The target is an MmcQ/YjbR family DNA-binding protein from Pseudomonadota. Its binding site spans loops, strands and helices, mixing aromatic and aliphatic side chains with charged ones. The binder is a helical miniprotein of 88 residues.

Target sequence: MNEKALRQLTAAWPGVEAGTKWEDDLVFTVAGKMFCVTCLRGPQQGSISFKVEDERFLEFTGRPGFIPAPYLARAHWVQIASAKPLPATELRELIRRSYELVRAKLPKKTQRELAD

Starting binder sequence: SSLRSQKAGVLEAGERVFEEFLGKRAAGEPVEDAAQAFHDAIFDVADLDADDPEFLMLIAKKFLKAVQTGSEELFQEVLQMVFRKLAQ

Predicted structure:
Amino acid sequence: MNEKALRQLTAAWPGVEAGTKWEDDLVFTVAGKMFCVTCLRGPQQGSISFKVEDERFLEFTGRPGFIPAPYLARAHWVQIASAKPLPATELRELIRRSYELVRAKLPKKTQRELAD
Amino acid sequence: SSLRSQKAGVLEAGERVFEEFLGKRAAGEPVEDAAQAFHDAIFDVADLDADDPEFLMLIAKKFLKAVQTGSEELFQEVLQMVFRKLAQ
């Protein structure tokens, strides 16, 4: 899944913004909080990182193709390298789930504003 | 011990390892070798706020740039960013 596909996937989700940060990363946020990051250039180009459930983190990192996200492991983020792609349906579900997890930790007032 | 007590310990350790880093650089050590204790102090802290992944990425990217360029100013900026975060 490339930059264009990630933008298309997330475009209709309430409160989502996307922007380049730190020169080389495309960062997707919900109400200012990150839920998905993809590397645009360099040694990790095409990698995708996202939040998983705290209780499932070890389950995911025990699977082939998943590693703890560099510097974000204690936040229970995982990374998928471009060399080991998941089925597109599973990846879309995991990114959606990351969005939901991050949104659920927003202040309740903010969550209500996103829900319409 | 309290979360504030643990954060105070991180600040003191960070200042000590930055002073060590400066001393090692003045003695001519390569930046990668001189920065090891600083890296460990900043990133091995169990009580850094895991609910702020953007802050963790910001610190990581700036530290990597500091090592890449050898810029002592960027190392100091990393330390000051951690201080500001923990002073909240």
């Amino acid at each position: 899944m490339n930059e264009k596909a990630l933008r298309q996937l997330t475009a209709a989700w309430p409160g989502v913004e996307a922007g380049t940060k730190w020169e080389d990363d495309l960062v997707f946020t919900v109400a200012g909080k990150m839920f998905c990051v993809t590397c645009l250039r360099g040694p990790q180009q095409g990698s995708i990182s996202f939040k998983v459930e705290d209780e499932r983190f070890l389950e995911f990192t025990g699977r082939p193709g998943f590693i703890p996200a560099p510097y974000l492991a204690r936040a229970h983020w995982v990374q998928i390298a471009s060399a080991k792609p998941l089925p597109a349906t599973e990846l879309r579900e995991l990114i959606r789930r990351s969005y939901e997890l991050v949104r659920a930790k927003l202040p309740k007032k903010t969550q209500r504003e996103l829900a319409d | 011990s309290s979360l504030r007590s643990q954060k105070a310990g991180v600040l003191e350790a960070g200042e000590r390892v930055f002073e060590e880093f400066l001393g090692k650089r003045a003695a001519g050590e390569p930046v990668e070798d001189a920065a090891q204790a600083f890296h460990d102090a900043i990133f091995d802290v169990a009580d850094l706020d895991a609910d702020d992944p953007e802050f963790l990425m910001l610190i990581a990217k700036k530290f990597l740039k500091a090592v890449q360029t050898g810029s002592e100013e960027l190392f100091q900026e990393v330390l000051q960013m951690v201080f500001r975060k923990l002073a909240q």

All structures and outcomes here are computed rather than measured, so however reasonable they look, they remain predictions. Each step makes one or two replacements in the working design, the highest-ranked binder so far, and is compared with it.

## Step 1: A50P

What happens when proline replaces Ala50 in a binder loop?

Result: Predicted binding is much stronger, and A50P is carried forward. Both side chains rest against target Ala75. Elsewhere, target Tyr71 gains binder Ala35 and Met57 as partners and loses Phe43. Proline may restrict the loop in a way that seats the neighboring helices better.

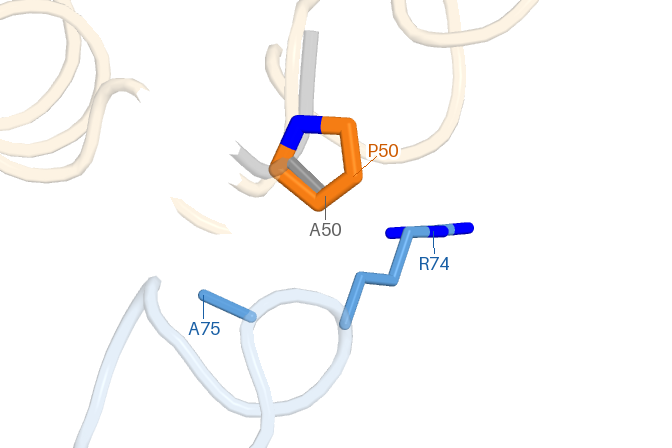
A50P near target Arg74 and Ala75, with the old side chain in gray, the new one in orange and target residues in blue. Dashes in these pictures mark polar contacts in a single prediction; the text follows the consensus of the predictions, so the two can differ.

## Step 2: P53T

How does threonine compare with Pro53 in the binder's third helix?

Result: It ranks higher and joins the working design. Thr53 keeps proline's contacts with target Leu72 and Trp77 but leaves Met34. Binder Gln36 now meets target Tyr71, while target Arg74 gains a hydrogen bond from His39 and packing from Pro50. The benefit may come from this wider adjustment.

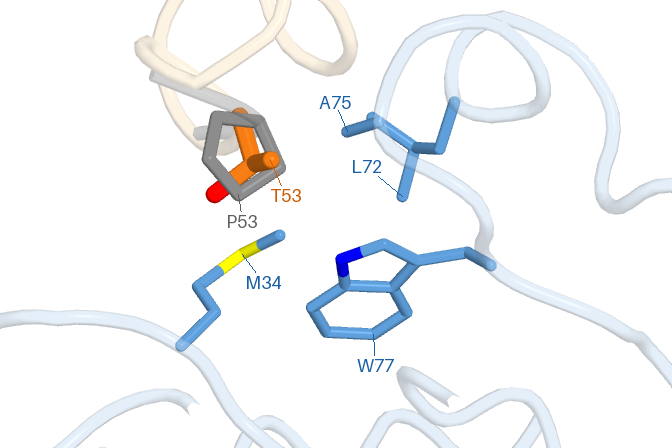
P53T with target Met34, Leu72, Ala75 and Trp77.

## Step 3: A35Y

What does tyrosine do in place of Ala35 in the binder's second helix?

Result: The predicted loss is large, so alanine stays. Tyr35 keeps the contact with target Tyr71 and adds Pro70. However, binder Gln36 loses both its packing against Tyr71 and its hydrogen bond to that residue's backbone, and His39 releases target Arg74. The bulky ring probably disturbs a close fit.

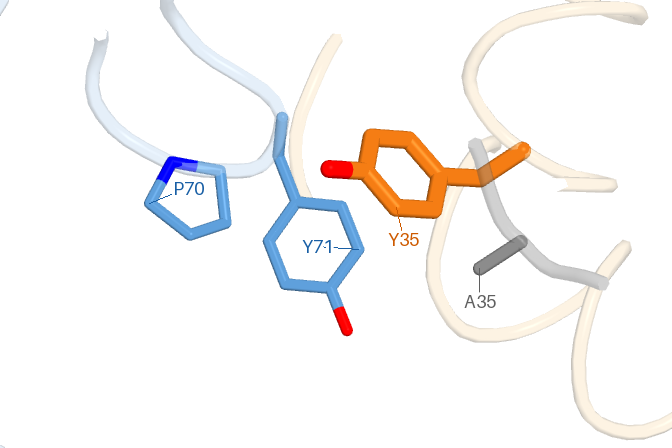
A35Y beside target Pro70 and Tyr71.

## Step 4: Q36Y/D51Y

How does the binder fare with tyrosines at second-helix Gln36 and loop residue Asp51?

Result: The pair is predicted to weaken binding and is set aside. Tyr36 lies against target Pro70 and Tyr71 but lacks glutamine's hydrogen bond to the backbone. Tyr51 touches target Ala75 and hydrogen-bonds to target Asp54, giving up a salt bridge to Lys105 and a backbone hydrogen bond to Lys33. Lost polar contacts at either position could be responsible.

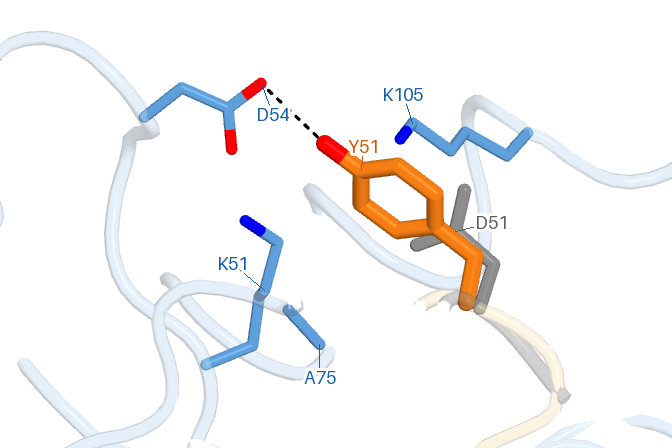
D51Y among target Lys51, Asp54, Ala75 and Lys105.

## Step 5: M57Y

What follows when Met57 in the binder's third helix becomes aromatic?

Result: The variant ranks lower, and methionine remains. Tyr57 retains contacts with target Trp22, Tyr71 and Leu72 and adds Met34, but binder Gln36 stops packing against Tyr71 and His39 loses its bond to target Arg74. Flexible methionine may fit this nonpolar patch more easily than a rigid ring.

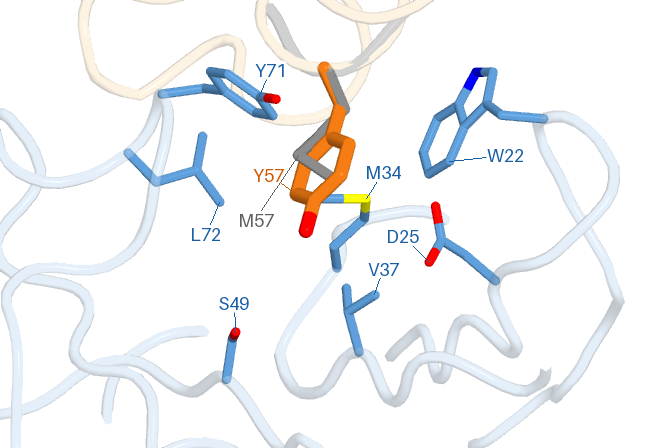
M57Y with nearby target residues, including Trp22, Met34, Tyr71 and Leu72.

## Step 6: F43E/P50D

What is the effect of acids at binder Phe43, in the second helix, and Pro50, in the loop?

Result: The combination is computed to be unfavorable and is dropped. Both acids form salt bridges with target Arg74, which the old side chains already touched. Meanwhile, Arg74 loses its salt bridge with binder Asp40 and its hydrogen bond with His39, and position 50 leaves target Ala75. The new charges seem to compete with existing partners.

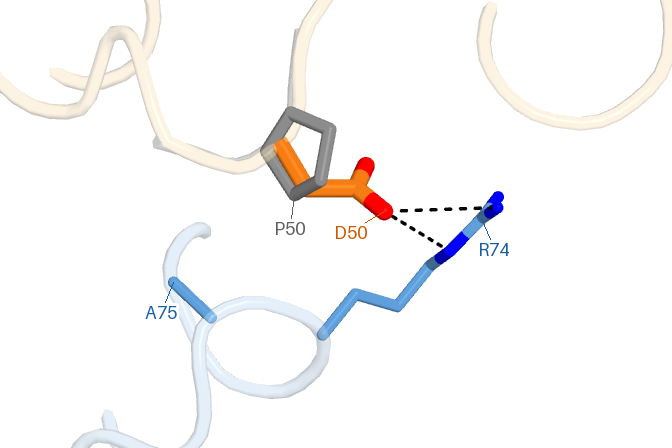
P50D next to target Arg74 and Ala75.

## Step 7: H39L/L58S

What if binder His39 in the second helix becomes leucine, and Leu58 in the third becomes serine?

Result: This is a predicted gain, and both replacements are kept. Leu39 preserves histidine's packing against target Tyr71 without the hydrogen bond to Arg74. Ser58 hydrogen-bonds to target Trp22, which leucine only grazed. Binder Glu54 gains packing against target Lys21, while Pro50 and Leu56 part from target Ala75 and Leu72, respectively. A nonpolar neighbor for Tyr71 or a polar partner for Trp22 could help, but their effects cannot be separated.

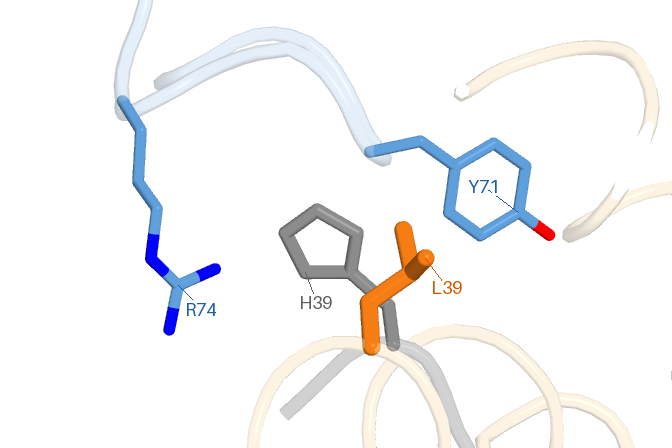
H39L with target Tyr71 and Arg74.

## Step 8: F43W/S58D

How do a larger ring at binder position 43 and an acid at 58 affect the ranking?

Result: It is essentially unchanged, so neither is adopted. Trp43 leans on target Arg74 as phenylalanine did. Asp58 keeps the hydrogen bond to target Trp22 and adds a salt bridge to Lys21. The cost of drawing charges out of water may offset that attraction.

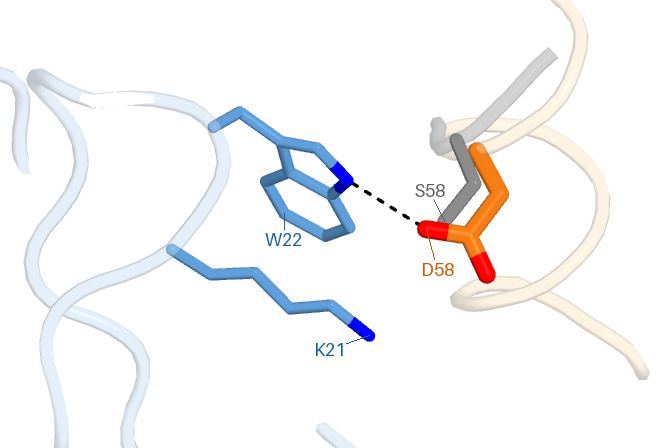
S58D near target Lys21 and Trp22.

## Step 9: P50V

How does valine compare with Pro50 in the binder loop?

Result: Predicted binding is about the same, and proline stays. Both contact target Arg74, although binder Gln36 loses its packing against target Tyr71. Proline's ring thus appears dispensable here, perhaps because valine is also compact, nonpolar and more restricted than alanine.

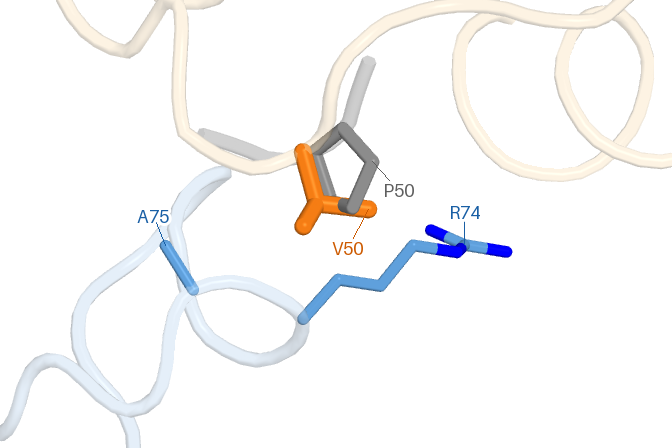
P50V beside target Arg74 and Ala75.

## Step 10: A60W

What comes of putting tryptophan at Ala60 in the binder's third helix?

Result: The design ranks far lower, and alanine is retained. Trp60 contacts target Tyr71 just as alanine did, but binder Met57 loses its hold on that ring. Tryptophan probably crowds a space suited to a methyl group.

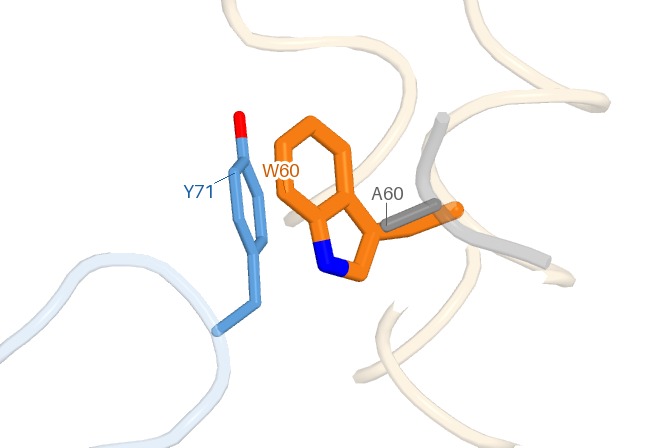
A60W next to target Tyr71.

## Step 11: D40P/E54Q

What happens when two binder acids, second-helix Asp40 and third-helix Glu54, become proline and glutamine?

Result: Predicted binding is weaker, so both acids stay. Pro40 hardly reaches target Arg74, whose salt bridge passes to binder Asp44. Gln54 trades packing against target Lys21 and Trp22, and the Lys21 salt bridge, for contact with Met34 and a hydrogen bond to the Gly32 backbone. Binder Gln36 also loses its hydrogen bond, and Thr53 leaves target Trp77. Lost charge pairing and a proline-strained helix are both plausible causes.

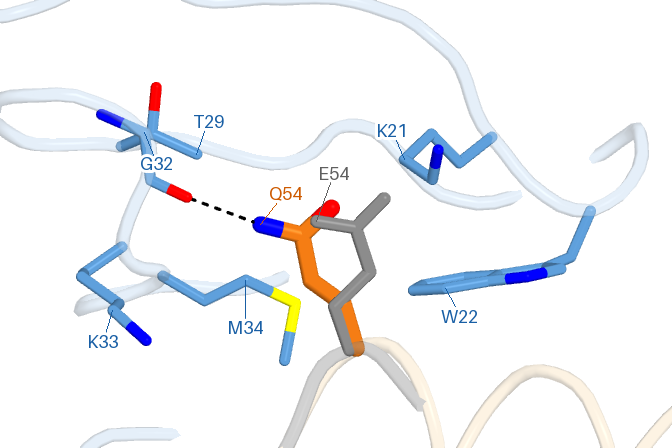
E54Q among target residues including Lys21, Trp22, Gly32 and Met34.

## Step 12: L64E

What does glutamate do in place of Leu64 in the binder's third helix?

Result: The replacement is computed to be roughly neutral and is not kept. Leucine only brushes target Tyr71, whereas glutamate hydrogen-bonds to it. That bond may be worth little more than the bonds to water it replaces.

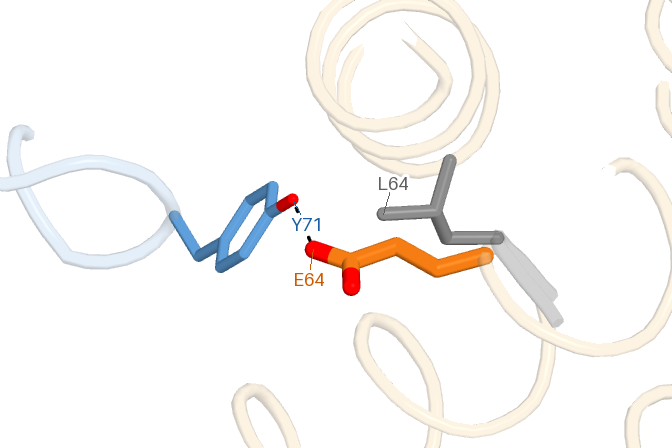
L64E near target Tyr71.

## Step 13: L11R

How does the binder respond to arginine at Leu11 in its first helix?

Result: The replacement is predicted to weaken binding greatly, and leucine stays. Neither side chain makes lasting contact with the target. Binder Gln36 loses its packing against target Tyr71, but this also occurs in neutral steps, so the contacts do not explain the outcome. The charge may disrupt the binder's own fold.

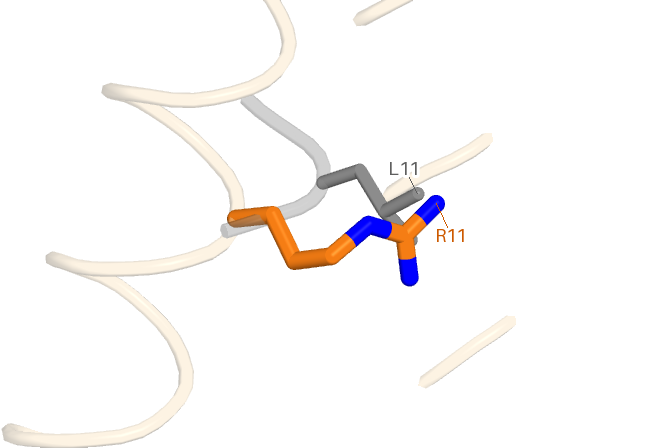
L11R in the binder, with no target residue close enough to be drawn.

## Step 14: Q36E

What changes when binder Gln36 becomes its acidic counterpart?

Result: The two designs rank about level, and glutamine remains. Glu36 preserves both the packing against target Tyr71 and the modelled hydrogen bond to its backbone. Shape and the ability to accept a hydrogen bond may matter more here than charge.

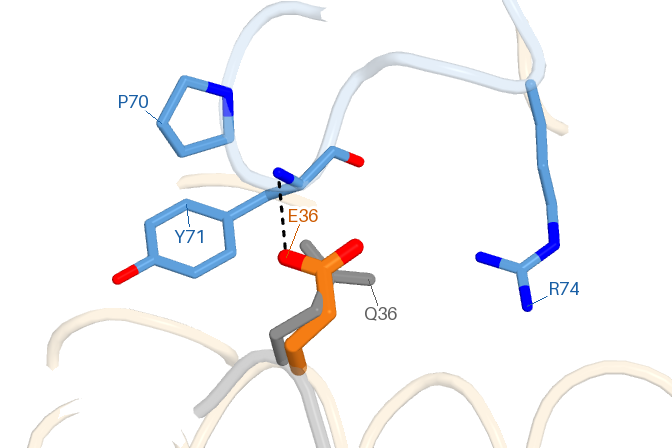
Q36E with target Pro70, Tyr71 and Arg74.

## Step 15: A35Y

How does tyrosine at binder position 35 fare now that Leu39 and Ser58 are present?

Result: Predicted binding is again much weaker, so alanine stays. Tyr35 reaches target Pro70 and Tyr71, and binder Lys61 also meets Tyr71, but Gln36 and Leu39 lose their contacts with it. A similar disruption in two backgrounds suggests that the ring is too large for this position.

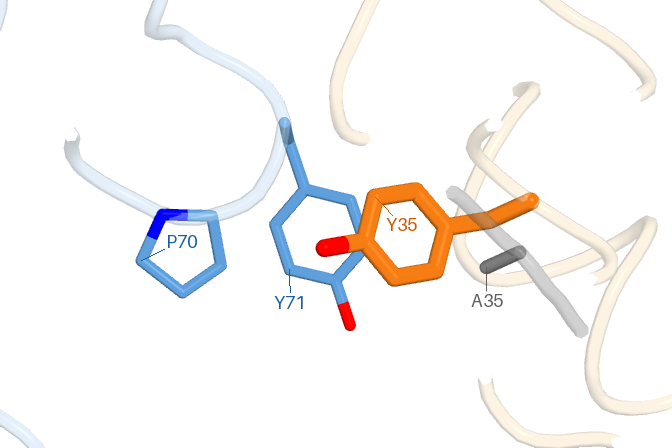
A35Y alongside target Pro70 and Tyr71.

## Step 16: A35G/S58R

What about glycine at binder position 35 together with arginine at 58?

Result: There is no clear predicted gain or loss, and the working design stands. Gly35 has little of alanine's contact with target Tyr71, which binder Lys61 now touches. Arg58 lies against target Trp22 instead of hydrogen-bonding to it, and binder Glu54 loses its packing against target Lys21. Both replacements may be tolerated, or their effects may cancel.

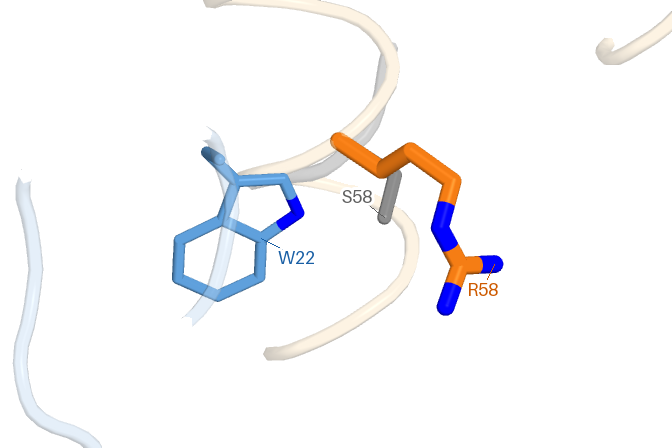
S58R beside target Trp22.

## The best design

The overall best carries H39L/A50P/P53T/L58S. It ranks far higher than the start, and its interface is predicted with confidence.

Final binder sequence: SSLRSQKAGVLEAGERVFEEFLGKRAAGEPVEDAAQAFLDAIFDVADLDPDDTEFLMSIAKKFLKAVQTGSEELFQEVLQMVFRKLAQ

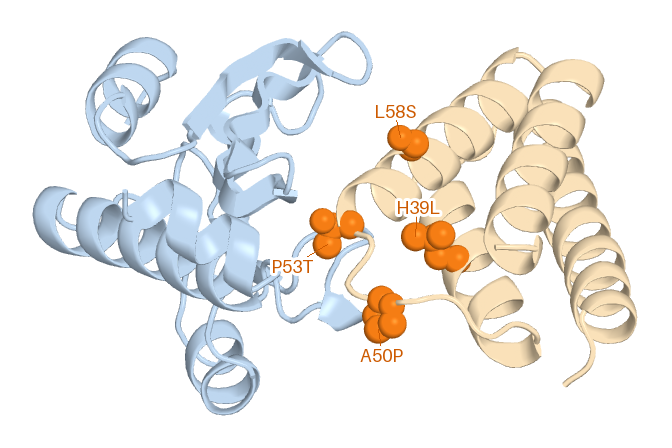
The final complex, with the target in pale blue, the binder in pale orange and side chains that differ from the start as orange spheres.

## What this target wants

The predictions favor a close fit around target Tyr71. The binder supplies it with small side chains at 35 and 60, leucine at 39, and glutamine or glutamate at 36 to reach the target backbone. Flexible Met57 spans target Trp22, Tyr71 and Leu72. Threonine is preferred to proline at binder position 53, against target Leu72 and Trp77, while proline or valine suits loop position 50, which joins Phe43 against target Arg74.

Around this packing, the favored design pairs charges: binder Asp40 with target Arg74, Asp51 with Lys105, Glu54 with Lys21, Lys61 with Asp25, and Lys65 with Glu23. None of these pairs is tested alone. Binder position 58, beside target Trp22, appears to accept several polar side chains, though the evidence comes from paired replacements.

The predictions disfavor bulky aromatics at binder positions 35, 57 and 60, and arginine at 11, away from the interface. They also disfavor the combinations that trade away established polar contacts or crowd target Arg74 with acids. An added contact is best judged by what happens to the contacts around it.